The surface our binder covers on holo-[acyl-carrier-protein] synthase is a patch of aromatic and aliphatic side chains, bordered by charged residues and a long loop. Every effect on binding described here, like every structure, is computed rather than measured.

Here is the target: MIVGVGHDVFEVSRMEAELRLEGPPVRDELFTQGEIAYCEAKRYPARHFAARFAAKEALFKALGTEVPRGQRWREVEICNEPTGKPTVLLHGWTGDLVRGRHIDAVLLSLSHTAELAAATVVLESREAGTPTGER

And here is the starting design, a 72-residue minibinder: DIEEYLKLAKEYKDKDPKKAEEYLEKADEFIFEGKGVTVDILFSYIRLVVQLPSFKENRDERLRRKLKKASQ

The two are predicted to dock like this:
Amino acid sequence: MIVGVGHDVFEVSRMEAELRLEGPPVRDELFTQGEIAYCEAKRYPARHFAARFAAKEALFKALGTEVPRGQRWREVEICNEPTGKPTVLLHGWTGDLVRGRHIDAVLLSLSHTAELAAATVVLESREAGTPTGER
Amino acid sequence: DIEEYLKLAKEYKDKDPKKAEEYLEKADEFIFEGKGVTVDILFSYIRLVVQLPSFKENRDERLRRKLKKASQ
């Protein structure tokens, strides 16, 4: 059962400007070191940073909270499978929140152009486990 | 309202950091609830957080209290 849907669109040029002006402090507030290493290895890093920021915001919208606090952005880590498919790894309070709501899957779709990044997150829950636990 | 608090926090960040943090704490309540928060507001908030280390250090405890209250 779908229990949440979130979507976000973010301008690549805005991400590039924000990262250039304040550099590492803002970058480190928003992204994990793994994400930074991934994005900075790309031909157009700002496109990948913008997509990850959009994914984090989409997840928070799907949860019904918008939390622009640095610890919470890094609690949502966008990873890539060898195929290139993006996945979500959750840490800290965001991980605890998702687990406490019995969310069993966080589905992510990303896209970007030279100008825009977009992300959609779908949260799935099996019906909350009954005390009988027949799974 | 949140834009006014962020403007005041920015105005005081160099001359009275404690006062800047008080205004940023007021803005933080709106950020936590998430309604009406534009991208400009988000990045203005982020820039102030990274420039006020004691606010950043206390953020984890403030978030914990807010999440605990919301779960009741």

The binder's third helix lays Phe43 and Ile46 across a patch that includes the target's Phe10, Leu30, Phe53 and Trp73. Its fourth helix reaches target Glu29 and Trp93. Every swap is made in the binder, on the best design so far, which we call the current lead.

## Trial 1: positions 59 and 67

Lysine in place of Arg59, with isoleucine in place of Leu67, is expected to reduce affinity. Arg59 forms a salt bridge with target Glu29, and Leu67 rests on target Trp93. The variant cannot be placed reliably, so its contacts are unknown.

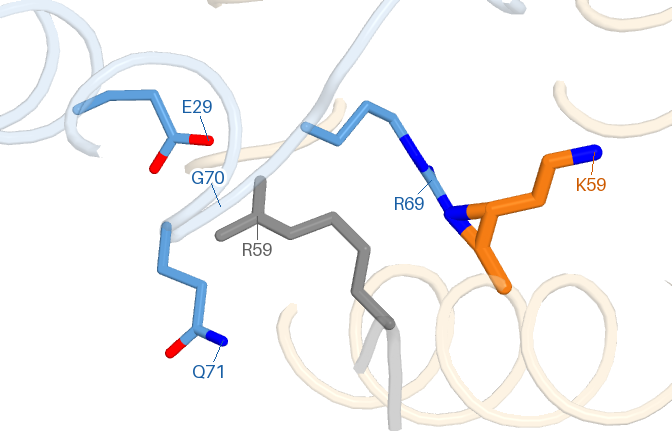
Lysine in place of Arg59 near target Glu29, with the old side chain gray, the new one orange and target residues blue. These views use one predicted model apiece and draw its polar contacts as dashes; a bond that most other predictions lack is treated as absent in the text.

## Trial 2: positions 40, 42 and 43

Tyrosine in place of both Asp40 and Phe43, plus phenylalanine in place of Leu42, is expected to hurt badly. Asp40 pairs with target Arg14, while the other two touch target Phe53. No dependable pose emerges, but the added bulk may crowd this patch.

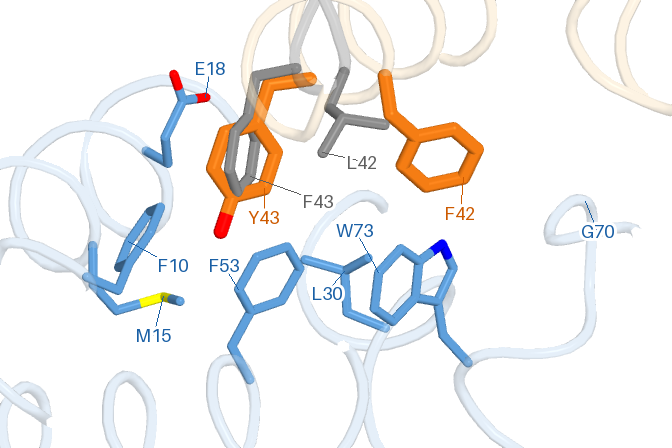
Tyrosine in place of Phe43 and phenylalanine in place of Leu42, near target Phe10 and Phe53.

## Trial 3: positions 46 and 50

With arginine in place of Ile46 and phenylalanine in place of Val50, we expect reduced affinity. Ile46 nestles among target Val26, Leu30 and Trp73, and Val50 meets target Pro25 and Glu29. The new arrangement is uncertain, though burying a charge there is probably costly.

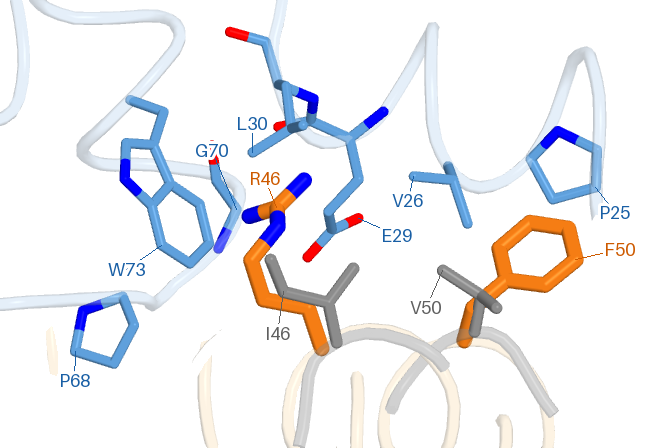
Arginine in place of Ile46 and phenylalanine in place of Val50, overlaid on the earlier pose near target Pro25 and Leu30.

## Trial 4: positions 32, 40 and 63

Valine in place of both Phe32 and Leu63, with alanine in place of Asp40, is expected to leave affinity about unchanged. Position 32 moves from target Arg69 to Pro68, the bridge to target Arg14 disappears, and position 63 leaves target Trp93. Binder Phe43 gains target Val26, perhaps compensating. We keep the starting design.

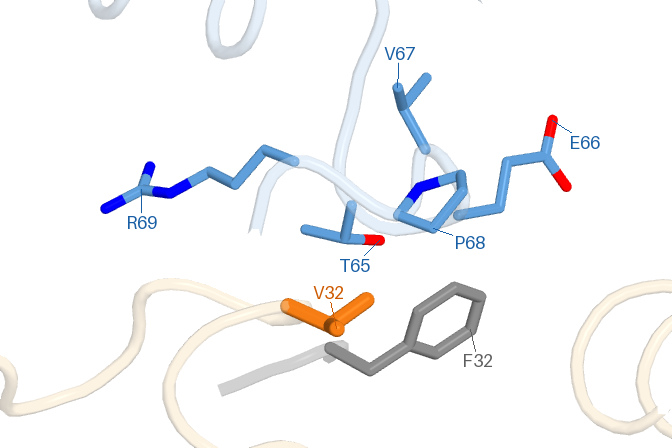
Valine in place of Phe32, beside target Pro68 and Arg69.

## Trial 5: positions 47 and 49

Tyrosine in place of Arg47 and histidine in place of Val49 are expected to reduce affinity sharply. Arg47 pairs with target Glu18, whereas Val49 only grazes target Glu29. Losing that charge pair may matter, though we have no trustworthy structure to check.

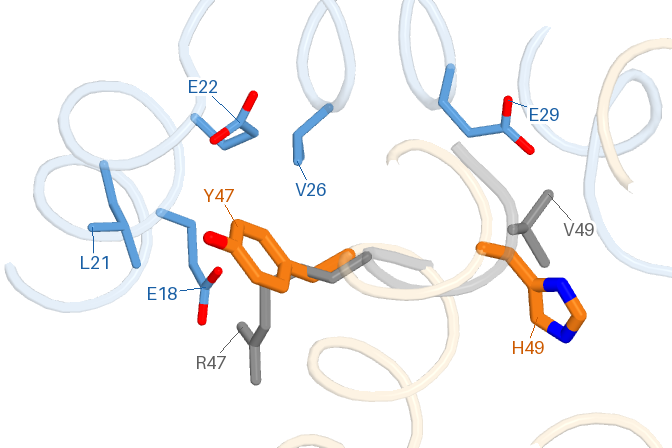
Tyrosine in place of Arg47 and histidine in place of Val49, near target Glu18 and Glu29.

## Trial 6: positions 32, 43, 47 and 67

Next come methionine in place of both Phe32 and Leu67, histidine in place of Phe43 and glutamate in place of Arg47. The set is expected to hurt greatly. The pose is unresolved, but histidine plausibly suits target Phe10 and Phe53 less well than phenylalanine, and glutamate could repel target Glu18.

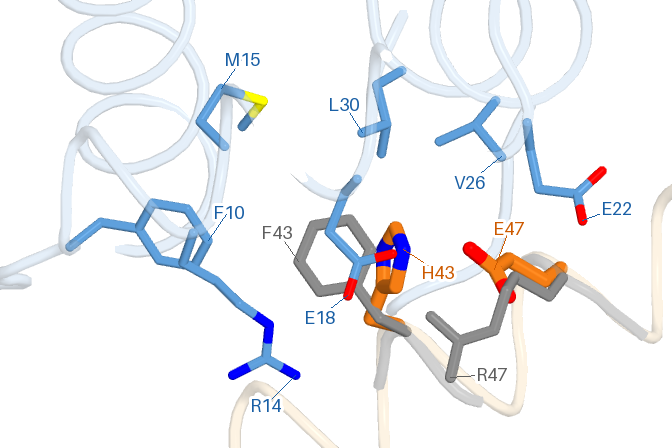
Histidine in place of Phe43 and glutamate in place of Arg47, overlaid on the earlier pose near target Phe10 and Glu18.

## Trial 7: positions 43, 47 and 64

Take tyrosine in place of Phe43, leucine in place of Arg47 and lysine in place of Arg64, and predicted affinity falls steeply. Leucine cannot keep the bridge to target Glu18, and tyrosine may push a hydroxyl into the hydrophobic patch. Without a settled pose, the cause remains an inference.

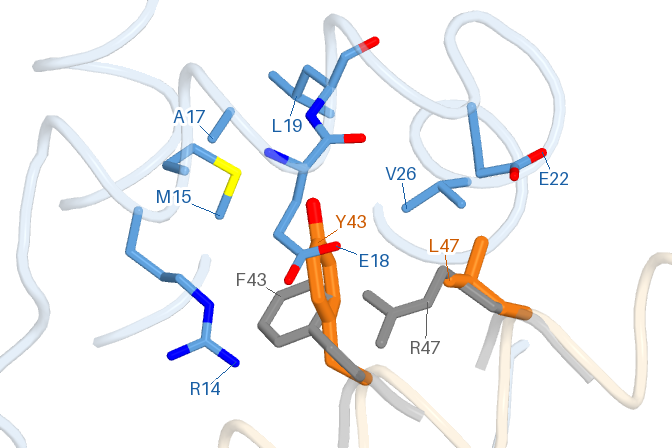
Tyrosine in place of Phe43 and leucine in place of Arg47, overlaid on the earlier pose near target Met15 and Glu18.

## Trial 8: positions 42 and 60

Phenylalanine in place of Leu42, alongside methionine in place of Asp60, is expected to hurt severely. The original residues lean on target Phe53 and Trp93, respectively. A ring may fit poorly at position 42, but the modelled complex is too uncertain to tell.

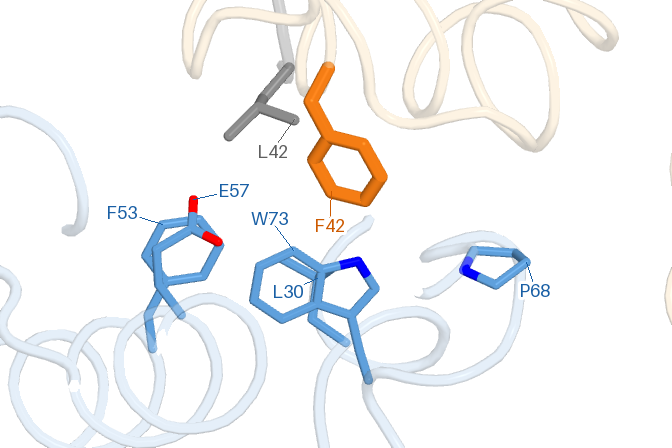
Phenylalanine in place of Leu42, near target Phe53 and Trp73.

## Trial 9: positions 28, 32 and 45

Lysine in place of Asp28, valine in place of Phe32 and tryptophan in place of Tyr45 are expected to reduce affinity greatly. All three sites lie by target Arg69, which the lysine might repel. No reliable placement is found, and the starting design remains the current lead.

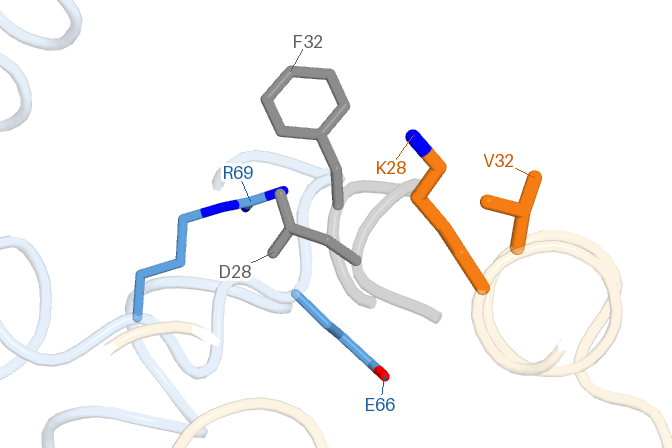
Valine in place of Phe32 and lysine in place of Asp28, overlaid on the earlier pose near target Glu66 and Arg69.

## Trial 10: positions 39, 47 and 63

Threonine in place of Val39, lysine in place of Arg47 and phenylalanine in place of Leu63 are expected to enhance affinity greatly. The binder shifts. Thr39 keeps valine's contact with target Phe10 and adds a hydrogen bond to target Asp8. Lys47 preserves the bridge to target Glu18, despite nearing the target's positive Arg14.

Where leucine touches target Arg72 and Trp93, the broader Phe63 also reaches Pro68 and Gln71. No single swap can take the credit, and all three enter the current lead.

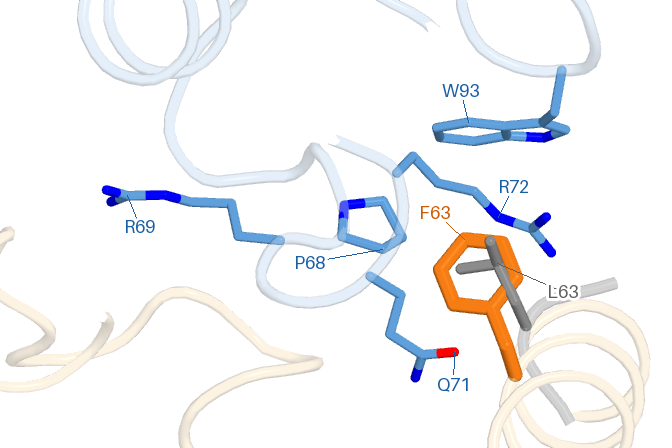
Phenylalanine in place of Leu63, among target Pro68, Arg72 and Trp93.

## Trial 11: positions 32 and 40

Glutamate in place of both Phe32 and Asp40 is expected to hurt badly. Position 32 trades packing against target Pro68 for a hydrogen bond to Gln71. Glu40 still pairs with target Arg14, but binder Thr39 loses target Asp8, suggesting that the helix sits less well.

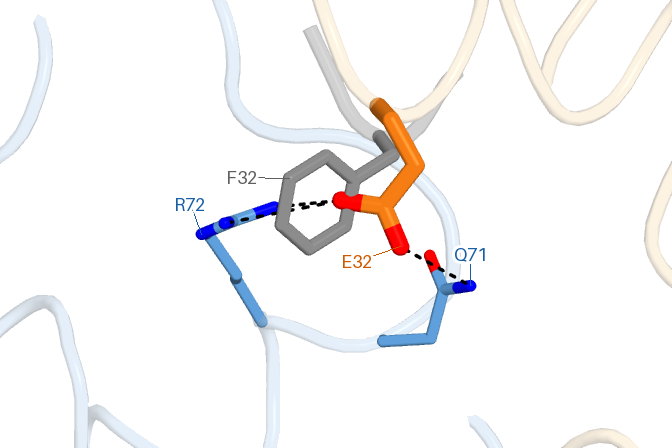
Glutamate in place of Phe32 near target Gln71, with the old binder overlaid on the new pose.

## Trial 12: positions 32, 42 and 43

Glutamate in place of Phe32, phenylalanine in place of Leu42 and isoleucine in place of Phe43 are expected to reduce affinity. The binder moves, and Phe42 gains target Leu30, Phe53 and Trp73. However, Ile43 retains only target Glu18, and binder Thr39 loses target Asp8. Those losses seem to outweigh the gains.

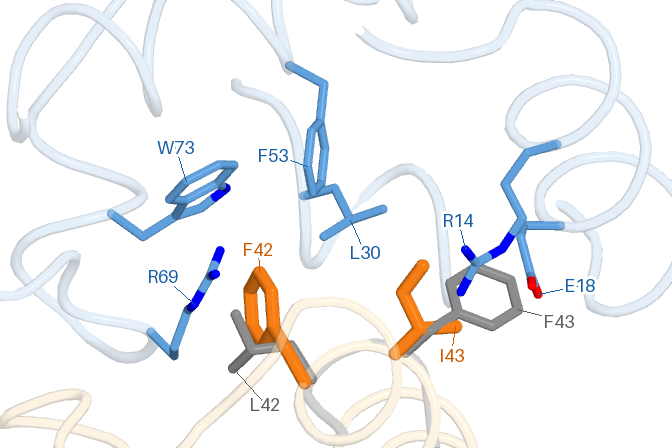
Isoleucine in place of Phe43 and phenylalanine in place of Leu42 near target Glu18 and Phe53, with the old binder overlaid on the new pose.

## Trial 13: positions 42 and 44

Glutamate in place of both Leu42 and Ser44 is expected to help. Leu42 simply lies against target Arg69, whereas Glu42 adds a salt bridge to it and a hydrogen bond to the target's Gly70 backbone. Glu44 turns serine's hydrogen bond with target Arg14 into a salt bridge. These attractions apparently outweigh having target Glu57 near Glu42, and both swaps carry forward.

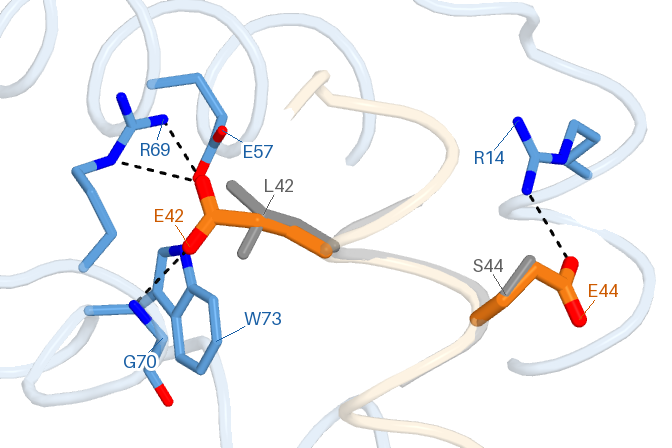
Glutamate in place of Leu42 and Ser44, near target Arg69 and Arg14.

## Trial 14: positions 42 and 60

With aspartate in place of Glu42 and valine in place of Asp60, predicted affinity holds about steady. The shorter acid still pairs with target Arg69, so charge may matter more than length. Position 60 only brushes target Gln71 either way. Neither swap is kept.

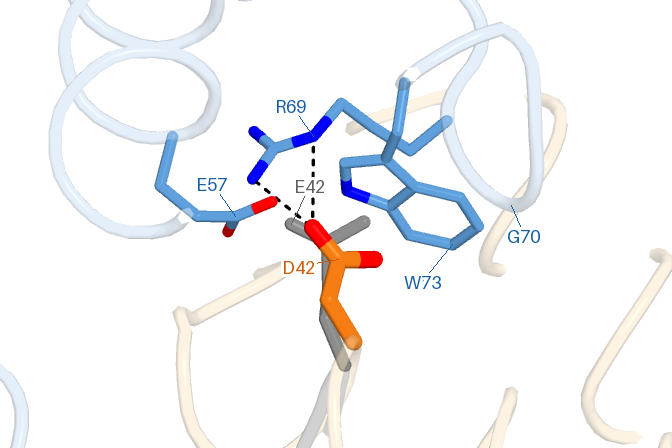
Aspartate in place of Glu42, near target Glu57 and Arg69.

## Trial 15: positions 44, 60 and 63

Asparagine in place of Glu44, valine in place of Asp60 and alanine in place of Phe63 are expected to hurt. Position 44's salt bridge with target Arg14 becomes a hydrogen bond, and Ala63 loses target Pro68 and Arg72. Since Val60 appears tolerated in the previous trial, these are the likelier causes.

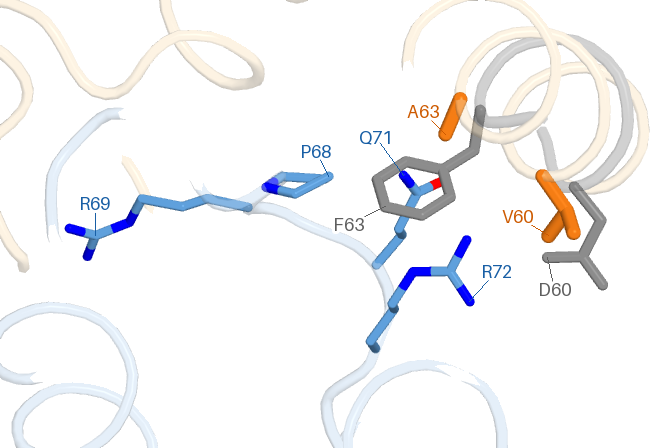
Alanine in place of Phe63 and valine in place of Asp60, near target Pro68, Gln71 and Arg72.

## Trial 16: positions 57, 59, 64 and 70

Next come alanine in place of Glu57, lysine in place of both Arg59 and Ala70, and glutamate in place of Arg64. Together they are expected to enhance affinity. Unlike alanine, Lys70 reaches the target loop, touching Pro68 and hydrogen bonding to the Glu66 backbone. Lys59 keeps the bridge to target Glu29, while binder Lys56 loses its own and binder Asp60 gains one to target Arg72.

Binder positions 57 and 64 make no lasting contact before or after. The added hold on the loop may explain the gain, and all four swaps join the current lead.

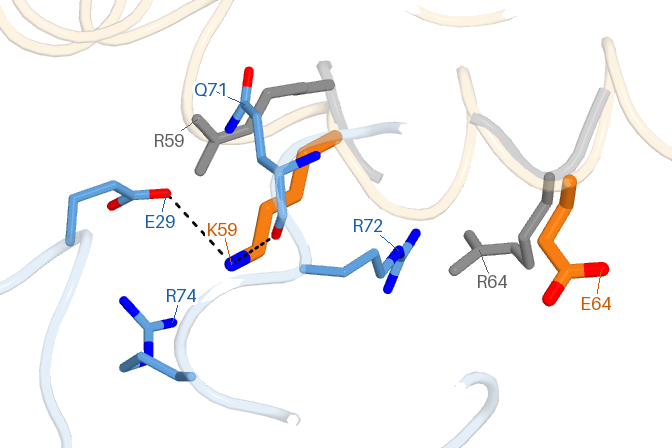
Lysine in place of Arg59 and glutamate in place of Arg64, with target Glu29, Arg72 and Arg74.

## Trial 17: positions 47 and 63

Leucine in place of Lys47 and aspartate in place of Phe63 are expected to reduce affinity sharply. Leu47 still touches target Glu18 but cannot pair with its charge. Asp63 gains a salt bridge to target Arg72 while giving up the ring's contacts with Arg69, Gly70 and Trp93, apparently a poor exchange.

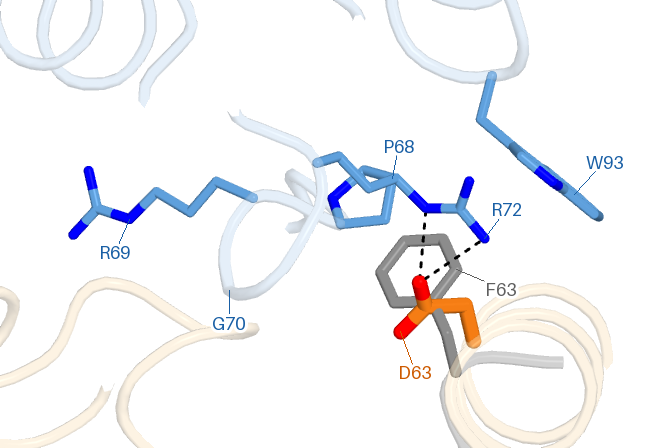
Aspartate in place of Phe63, near target Arg72 and Trp93.

## What this target wants

The best design combines the swaps of trials 10, 13 and 16, and is expected to bind far better than the start: DIEEYLKLAKEYKDKDPKKAEEYLEKADEFIFEGKGVTTDIEFEYIKLVVQLPSFKANKDERFERKLKKKSQ

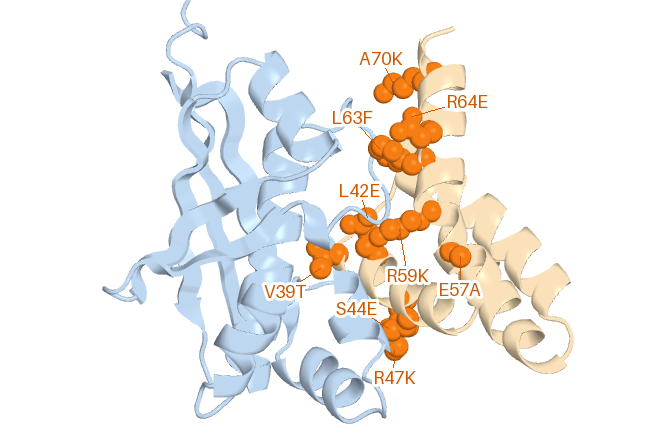
The final complex, with the target pale blue, the binder pale orange and the changed side chains as orange spheres.

The predictions favor a hydrophobic center, with binder Phe43 against target Phe10 and Phe53, and binder Ile46 against target Leu30 and Trp73. They also favor an aromatic ring at position 63, between the target's loop and Trp93.

Around that center, they favor matched polar partners: threonine at 39 for target Asp8, acids at 42 and 44 for target Arg69 and Arg14, a positive side chain at 47 for target Glu18, and lysine at 70 for the loop backbone.

They argue against replacing Phe43, removing the positive charge at 47, or putting phenylalanine at 42, arginine at 46 or glutamate at 32. Because the swaps always come in groups, each of these preferences is an inference.